# Fitting a minibinder to an excisionase-family protein

The surface we are looking at is the exposed edge of a beta sheet, with a largely hydrophobic helix face beside it and charged side chains around the rim. It belongs to our target, a DNA binding domain-containing protein of the excisionase family from Geodermatophilus africanus.

Here is the target: MKHWTTRLELDARVVESDRLVEVLGDYHPEVGLTLQGRAEVVITVVGESLRQALITAMAVVSEASEAEIFAVEIMPTEEFEGRRRLERVPHLLSVSEAAVALGISPQAIRQRLDIGTIAGTKIGSTWAIPQAEVHRLKAVAPKPAADRRANDGRR

And here is the starting binder, 68 residues long: MEKVRVIDLTLSAKKSADEIFDVVINYVSSYFDEFDDTYLKLDLENNTLEFRGTNKDGDGFEFRFIIR

Modelled complex:
């Protein structure tokens, strides 16, 4: 028994997300928008094969919505969850870019990546560092003088 | 192993999942006697279909179809 995640893109103008979530309940639906403004529906289907799971996913979504399906993507749920972990870093910097942003050498960046004090993803022999990680590291670094915390009305 | 193919596959939003899958499987079966399918992506915006699997030896393969 295998779990398959199916991601569908629908015409957002005819989609009612509350209804989709209610109707699709047993398939653990997630409804959102793509960057292009299409409705995105993600469901999990149990099936013995990709074919069976795809047929089920398209049938249940078509019953839940009259919207035209513009795209369908299906894969084992484990693979989908793996991709999500990578996609949670939507803007990636090179070691050199991170070094400039943090004001330290590229070698120092690599050393911190190797020991884990900077979070990054290694793709082959190359490191990729999320911009969010760089922003986090800048936020914990010493800040300019604390005069920005003066909240009192000095007369 | 990766194969890119252009096929005459008239995909409309009205074709059933079975019809789409039959065309893809029939084509892929001309290259491999046995395989496990693990991924399919249909993209009507870009008129493409991607299909991936693993042959009996555990080697991954990918077919890409251009829809006309």
């Amino acid at each position: 028994m295998k779990h398959w995640t199916t991601r569908l893109e629908l015409d957002a103008r005819v989609v009612e997300s509350d209804r989709l979530v209610e109707v699709l309940g047993d398939y653990h639906p997630e409804v959102g928008l793509t960057l292009q403004g299409r409705a995105e529906v993600v469901i999990t289907v149990v099936g013995e094969s990709l074919r069976q799971a795809l047929i089920t996913a398209m049938a249940v979504v078509s019953e839940a919505s009259e919207a035209e399906i513009f795209a369908v993507e299906i894969m084992p749920t484990e693979e989908f969850e793996g991709r999500r972990r990578l996609e949670r870093v939507p803007h990636l910097l090179s070691v050199s870019e991170a070094a400039v942003a943090l004001g330290i050498s590229p070698q120092a960046i690599r050393q911190r990546l190797d020991i884990g004090t900077i979070a990054g993803t290694k793709i082959g022999s190359t490191w990729a560092i999320p911009q969010a990680e760089v922003h986090r590291l800048k936020a914990v670094a010493p800040k300019p003088a604390a005069d920005r915390r003066a909240n009192d009305g000095r007369r | 192993m990766e194969k890119v193919r252009v096929i005459d596959l008239t995909l409309s939003a009205k074709k059933s999942a079975d019809e789409i899958f039959d065309v893809v499987i029939n084509y892929v079966s001309s290259y491999f006697d046995e395989f496990d399918d693990t991924y399919l992506k249909l993209d009507l915006e870009n008129n493409t279909l991607e299909f991936r699997g693993t042959n009996k030896d555990g080697d991954g393969f990918e077919f890409r179809f251009i829809i006309r």

All the structures and binding effects I describe come from computer prediction, with no laboratory measurement behind them.

The binder's second strand and the following loop run along that edge, where Leu40, Leu42 and Leu44 form backbone hydrogen bonds with the target's Ile74, Val72 and Phe70. The binder's first helix covers the helical face, its Asp18 and Asp22 forming salt bridges with target Arg51. A script chooses the edits, and each variant is built from, and compared with, the best design so far.

## Variant 1

We begin with phenylalanine 21 to tyrosine, tyrosine 39 to glutamine and leucine 44 to isoleucine. Phe21 rests on target Leu50 and Arg51, and Leu44 on target Phe70. Tyr39 hydrogen-bonds to target Glu73 and lies against Glu73, Met75 and Arg83.

The variant ranks lower. Tyr21 and Ile44 keep their predecessors' partners, but Gln39 trades target Glu73 and Arg83 for Glu79. Losing the ring may matter, though the edits cannot be separated.

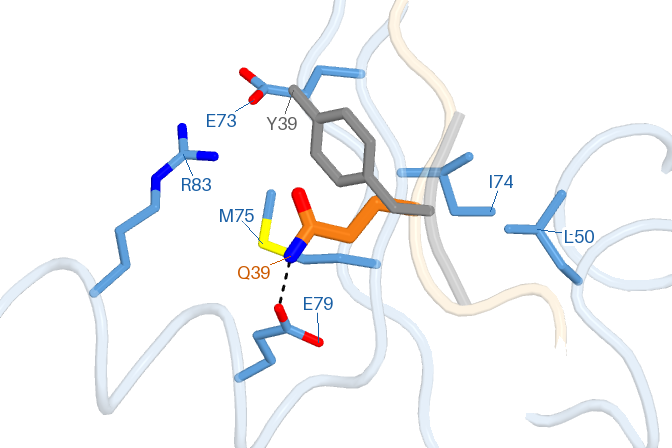
Tyrosine 39 to glutamine near target Glu73, Met75 and Glu79, with the old side chain gray, the new one orange and target residues blue. These views use one predicted model apiece and draw its polar contacts as dashes; a bond that most other predictions lack is treated as absent in the text.

## Variant 2

Now take aspartate 18 to asparagine, tyrosine 39 to valine and lysine 41 to methionine. Asp18 meets target Arg51 and Ile55, while Tyr39 and Lys41 both touch target Glu73.

This ranks far lower. Asn18 offers Arg51 just a hydrogen bond, Val39 reaches only target Met75, and Met41 stays on Glu73. The missing salt bridge and shortened side chain at 39 plausibly share the cost.

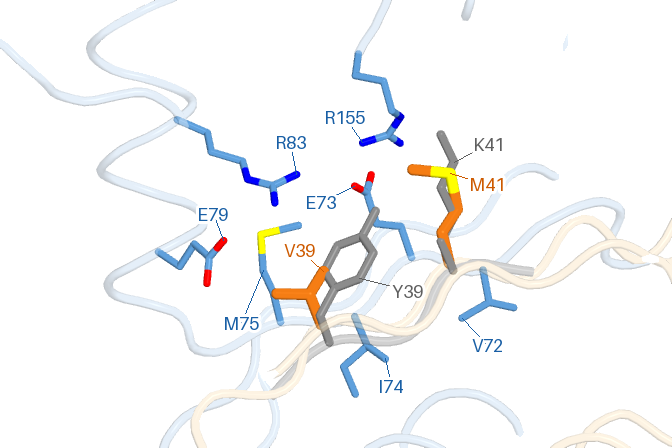
Tyrosine 39 to valine and lysine 41 to methionine, near target Glu73 and Met75.

## Variant 3

Here tyrosine 39 to aspartate joins leucine 44 to valine, replacing residues that sit on target Glu73 and Phe70, respectively.

The design ranks far lower, and the prediction cannot place it reliably. One possible cause is repulsion between the new aspartate and target Glu73.

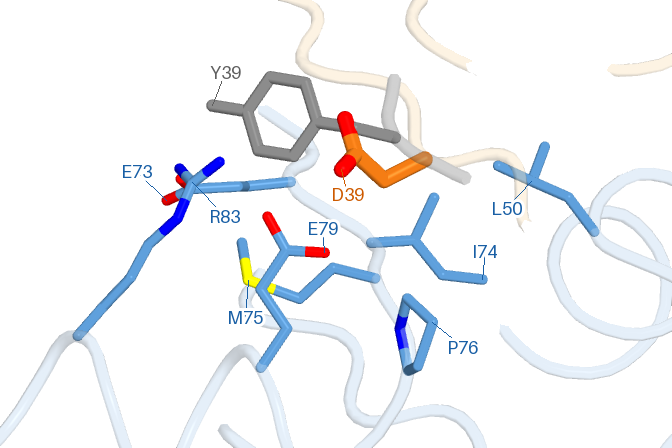
Tyrosine 39 to aspartate, with target Glu73, Met75 and Arg83.

## Variant 4

The edits are methionine 1 to glycine, lysine 41 to leucine and asparagine 47 to lysine. Only Lys41 has a lasting contact, touching target Glu73 near the like charge of target Arg7.

This one ranks higher, and all three edits carry forward. Leu41 still touches Glu73, and binder Glu45 gains a backbone hydrogen bond to target Phe70 while packing less against target Arg38. Removing a charge near Arg7 looks sensible, but no single edit can take the credit.

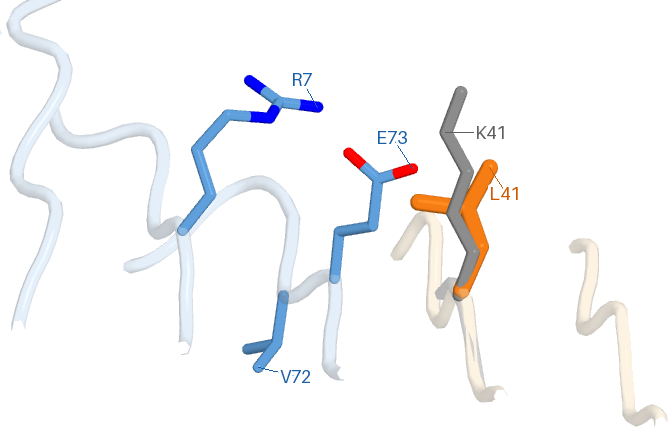
Lysine 41 to leucine, beside target Arg7 and Glu73.

## Variant 5

Consider tyrosine 39 to phenylalanine with leucine 40 to isoleucine. Tyr39 hydrogen-bonds to target Glu73, and Leu40 nestles against target Leu50 and Leu54.

Together they rank far lower, with no dependable binding arrangement. Phenylalanine lacks the hydroxyl, and isoleucine branches closer to the backbone; either difference could unsettle the paired strand.

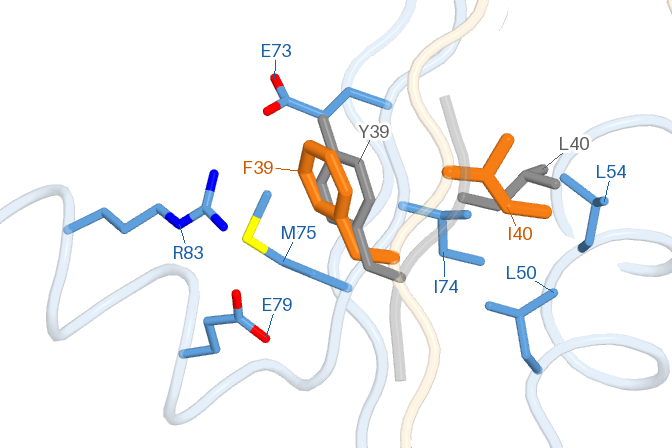
Tyrosine 39 to phenylalanine and leucine 40 to isoleucine, near target Leu50, Leu54 and Glu73.

## Variant 6

Next come serine 12 to proline and leucine 42 to phenylalanine. Ser12 is a loop residue without a regular target partner; Leu42 pairs its backbone with target Val72.

The result ranks lower. Phe42 keeps that bond but adds nothing. Binder Asp18 loses its salt bridge, and binder Phe21 leaves target Leu50 for Met58 and Val72, suggesting a less favorable seating of the helix.

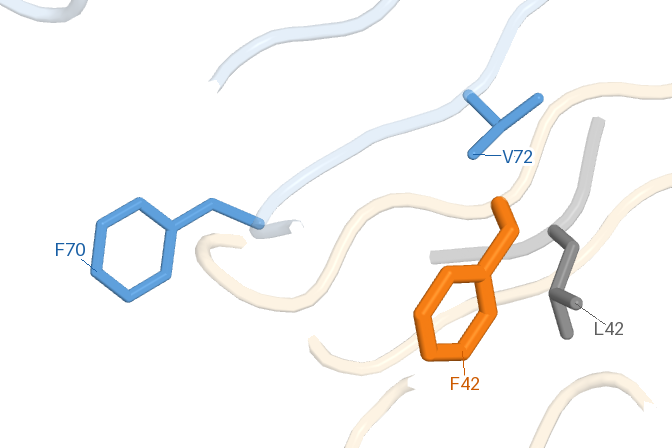
Leucine 42 to phenylalanine, beside target Phe70 and Val72.

## Variant 7

In the loop, we have leucine 44 to lysine and glutamate 45 to aspartate. Both original residues bond to the backbone of target Phe70, and Glu45 forms a salt bridge with target Arg38.

The pair ranks lower. Lys44 gains a salt bridge to target Glu68, but Asp45 loses the backbone bond and approaches target Glu9, while binder Asp18 loses its bridge to Arg51. The losses apparently outweigh the gain.

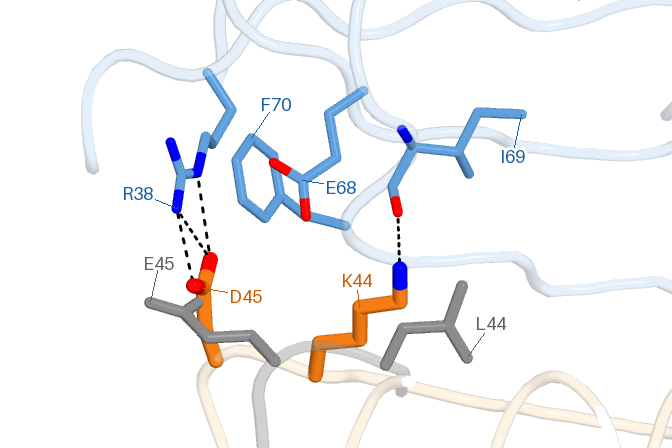
Leucine 44 to lysine and glutamate 45 to aspartate, with target Arg38, Glu68 and Phe70.

## Variant 8

This variant combines leucine 41 to glutamate, leucine 44 to tyrosine and glutamate 45 to phenylalanine. On the target, Leu41 touches Glu73, both loop residues hold Phe70, and Glu45 also pairs with Arg38.

It ranks far lower. The binder shifts, and although Tyr44 retains Phe70, Phe45 only grazes its partners. Glu41 also brings negative charge beside target Glu73, so repulsion and lost salt bridges probably both contribute.

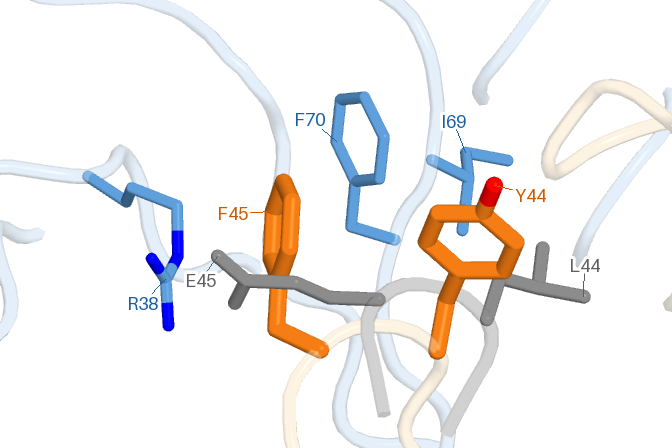
Leucine 44 to tyrosine and glutamate 45 to phenylalanine, near target Arg38 and Phe70.

## Variant 9

What about glutamate 45 to aspartate alone? Recall that Glu45 links target Arg38 and Phe70.

On its own, the edit ranks lower. Asp45 keeps the salt bridge, but loses the backbone bond and sits near the negative target Glu9. Binder Asp18 also loses its bridge, so the shorter side chain may pull the whole interface askew.

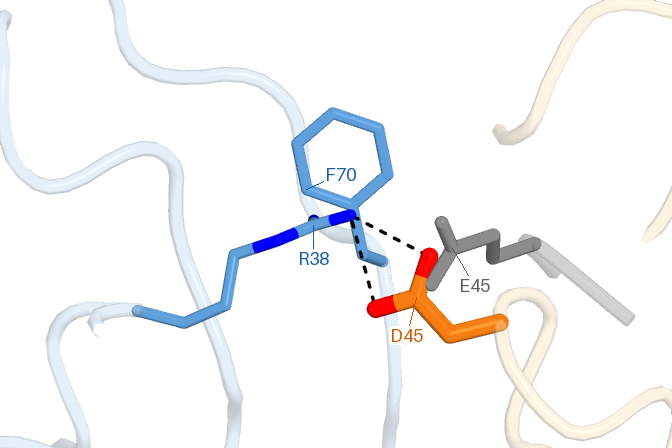
Glutamate 45 to aspartate, beside target Arg38 and Phe70.

## Variant 10

Now aspartate 18 to glutamine accompanies leucine 42 to phenylalanine. Asp18 engages target Arg51 and Ile55, and Leu42 bonds to target Val72.

We get a design that ranks lower. Phe42 preserves the backbone bond, but Gln18 merely brushes target Met58 and Ser62, and binder Phe21 and Asp22 both let go of Arg51. Releasing that arginine is a likely cost.

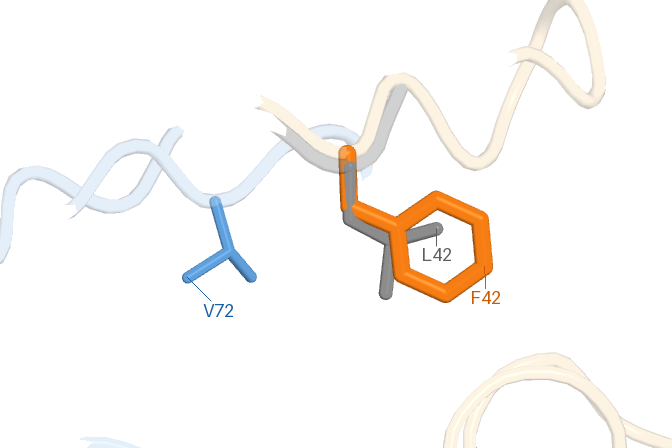
Leucine 42 to phenylalanine, next to target Val72.

## Variant 11

The edit glutamate 45 to glycine removes the side chain that pairs with target Arg38.

The variant ranks lower. Gly45 hardly reaches target Phe70, the binder moves, and its Asp18 loses the bridge to target Arg51. I infer that Glu45 helps position the binder as a whole.

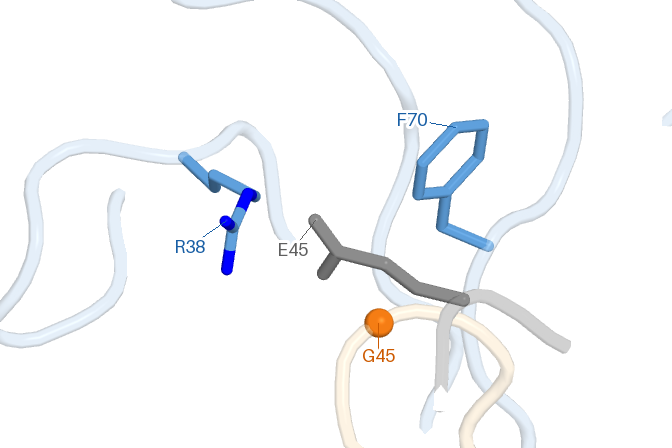
Glutamate 45 to glycine, with target Arg38 and Phe70.

## Variant 12

Let us try leucine 42 to tryptophan. Leu42 meets the target through its backbone bond to Val72.

Tryptophan ranks higher and becomes part of the best design so far. Trp42 keeps the bond and reaches target Met58, while binder Leu44 adds contact with target Ala71. The large indole ring seems to span a gap to the hydrophobic methionine that neither leucine nor phenylalanine fills.

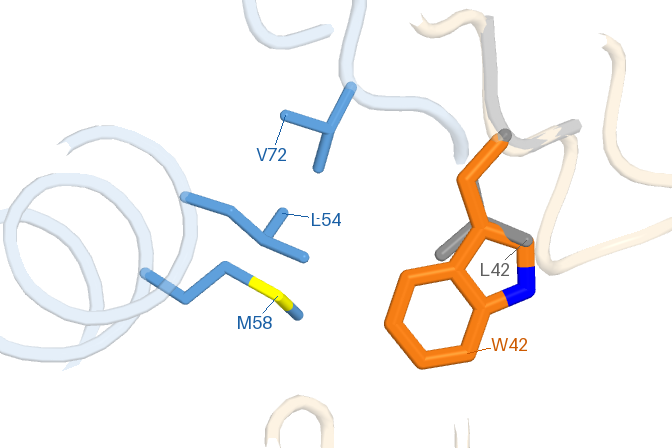
Leucine 42 to tryptophan, near target Leu54, Met58 and Val72.

## Variant 13

Three neighbors change: tyrosine 39 to tryptophan, leucine 40 to isoleucine and leucine 41 to serine. Between them, the originals cover target Leu50, Leu54, Glu73 and Met75.

The combination ranks far lower, and no trustworthy placement emerges. Both variants containing Ile40 end this way, but both also replace Tyr39, so the cause remains ambiguous.

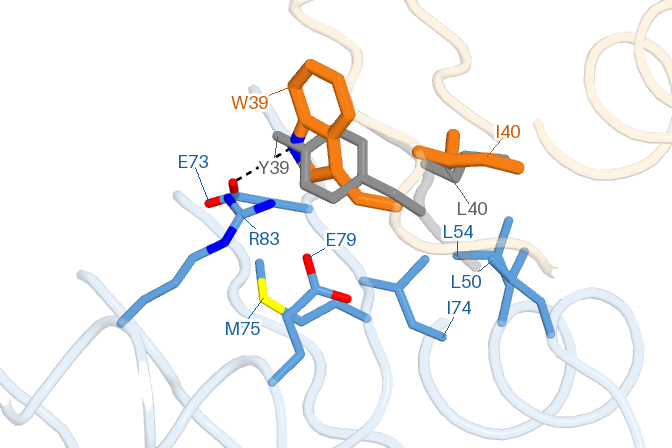
Tyrosine 39 to tryptophan and leucine 40 to isoleucine, with target Leu50, Leu54, Glu73 and Met75.

## Variant 14

With leucine 41 to lysine, we restore the starting residue at a position touching target Glu73.

The ranking is about level, and Leu41 stays. Lys41 touches Glu73 and again lies near target Arg7. That repulsion appears to matter little here, which cautions against crediting leucine for variant 4.

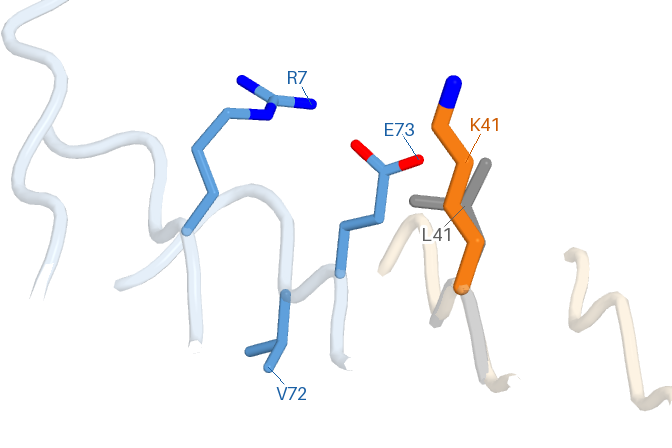
Leucine 41 to lysine, beside target Arg7 and Glu73.

## Variant 15

Here is tyrosine 39 to glutamine by itself. Tyr39 lies over target Met75 and Glu73, hydrogen-bonding to the latter.

Glutamine ranks lower. It retains Met75 and finds a hydrogen bond to target Arg83, but abandons Glu73, and binder Asp18 loses a backbone hydrogen bond with target Arg51. A flexible amide seems a poor substitute for the ring and hydroxyl.

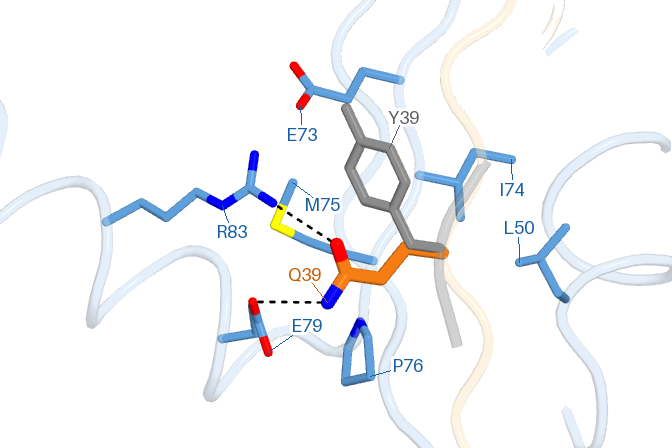
Tyrosine 39 to glutamine, near target Glu73, Met75 and Arg83.

## Variant 16

Now pair tyrosine 39 to lysine with tryptophan 42 to tyrosine. Tyr39 covers target Glu73 and Met75, and Trp42 leans on target Met58.

This design ranks far lower. Lys39 forms a salt bridge with Glu73 but comes near the positive target Arg83, and Tyr42 misses Met58. Repulsion and lost packing may add up.

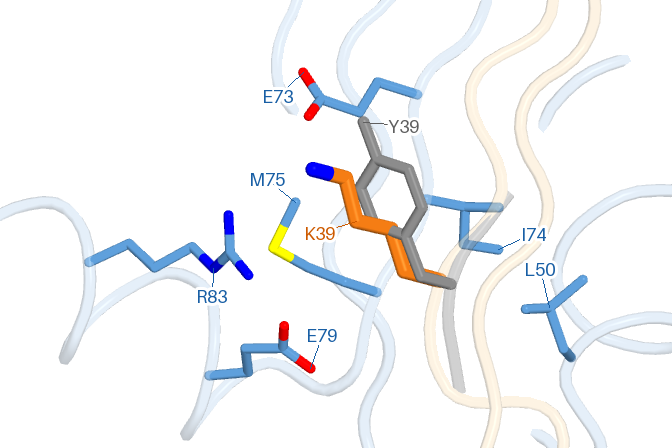
Tyrosine 39 to lysine, with target Glu73, Met75 and Arg83.

## Variant 17

On the binder's first and third strands, the edits are arginine 5 to phenylalanine and glutamate 50 to threonine. Neither original residue consistently touches the target.

The variant ranks higher, so both edits are kept. The new residues make no lasting target contact either, leaving the gain unexplained by the interface. Both suit beta strands, so they might steady the binder's fold.

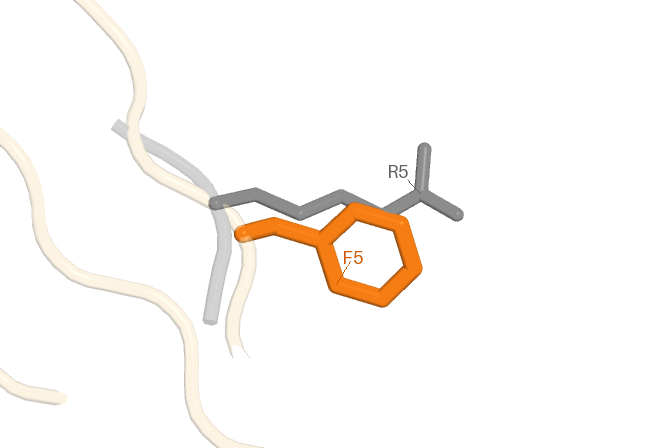
Arginine 5 to phenylalanine, with no target residue near enough to draw.

## Variant 18

The edit isoleucine 66 to leucine falls on the binder's fourth strand, where Ile66 has no persistent target contact.

The ranking is essentially unchanged, and Ile66 remains. Leu66 also lacks a target partner, which probably explains the indifference.

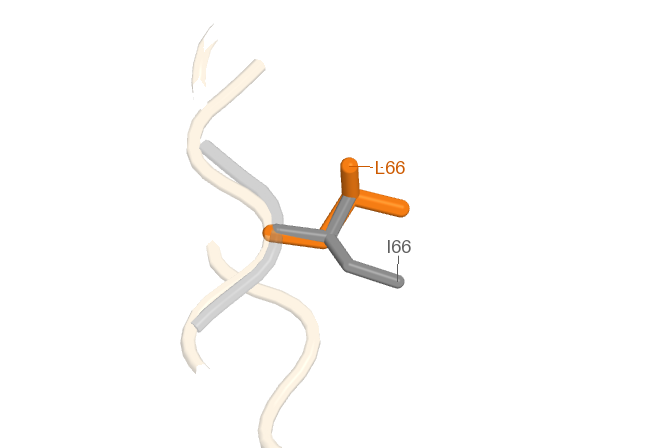
Isoleucine 66 to leucine, with no target residue close enough to show.

## What this target wants

The overall best is variant 17, which ranks far higher than the start and has a confidently predicted interface. It carries Gly1, Phe5, Leu41, Trp42, Lys47 and Thr50.

Here is its sequence: GEKVFVIDLTLSAKKSADEIFDVVINYVSSYFDEFDDTYLLWDLENKTLTFRGTNKDGDGFEFRFIIR

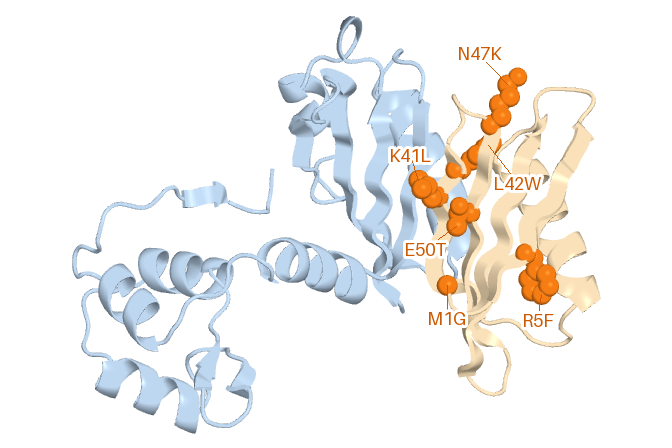
The final complex, with the target pale blue, the binder pale orange and side chains that differ from the start as orange spheres.

The predictions favor a binder strand paired with the target's edge from Phe70 to Ile74. At binder position 39 they favor tyrosine, with its ring on target Met75 and a hydrogen bond to Glu73. At 42 they favor tryptophan, the only residue tried there that reaches target Met58. Binder Leu40 supplies hydrophobic contact with target Leu50 and Leu54, though it is never edited alone, while position 41 accepts leucine or lysine.

Around that strand, the predictions favor acidic anchors: binder Asp18 and Asp22 for target Arg51, beside the packing of binder Phe21, and a full-length glutamate at 45 for target Arg38. For predicted binding, avoid replacing Tyr39, shortening or neutralizing Glu45, and accepting new contacts at the price of the salt bridges to Arg51.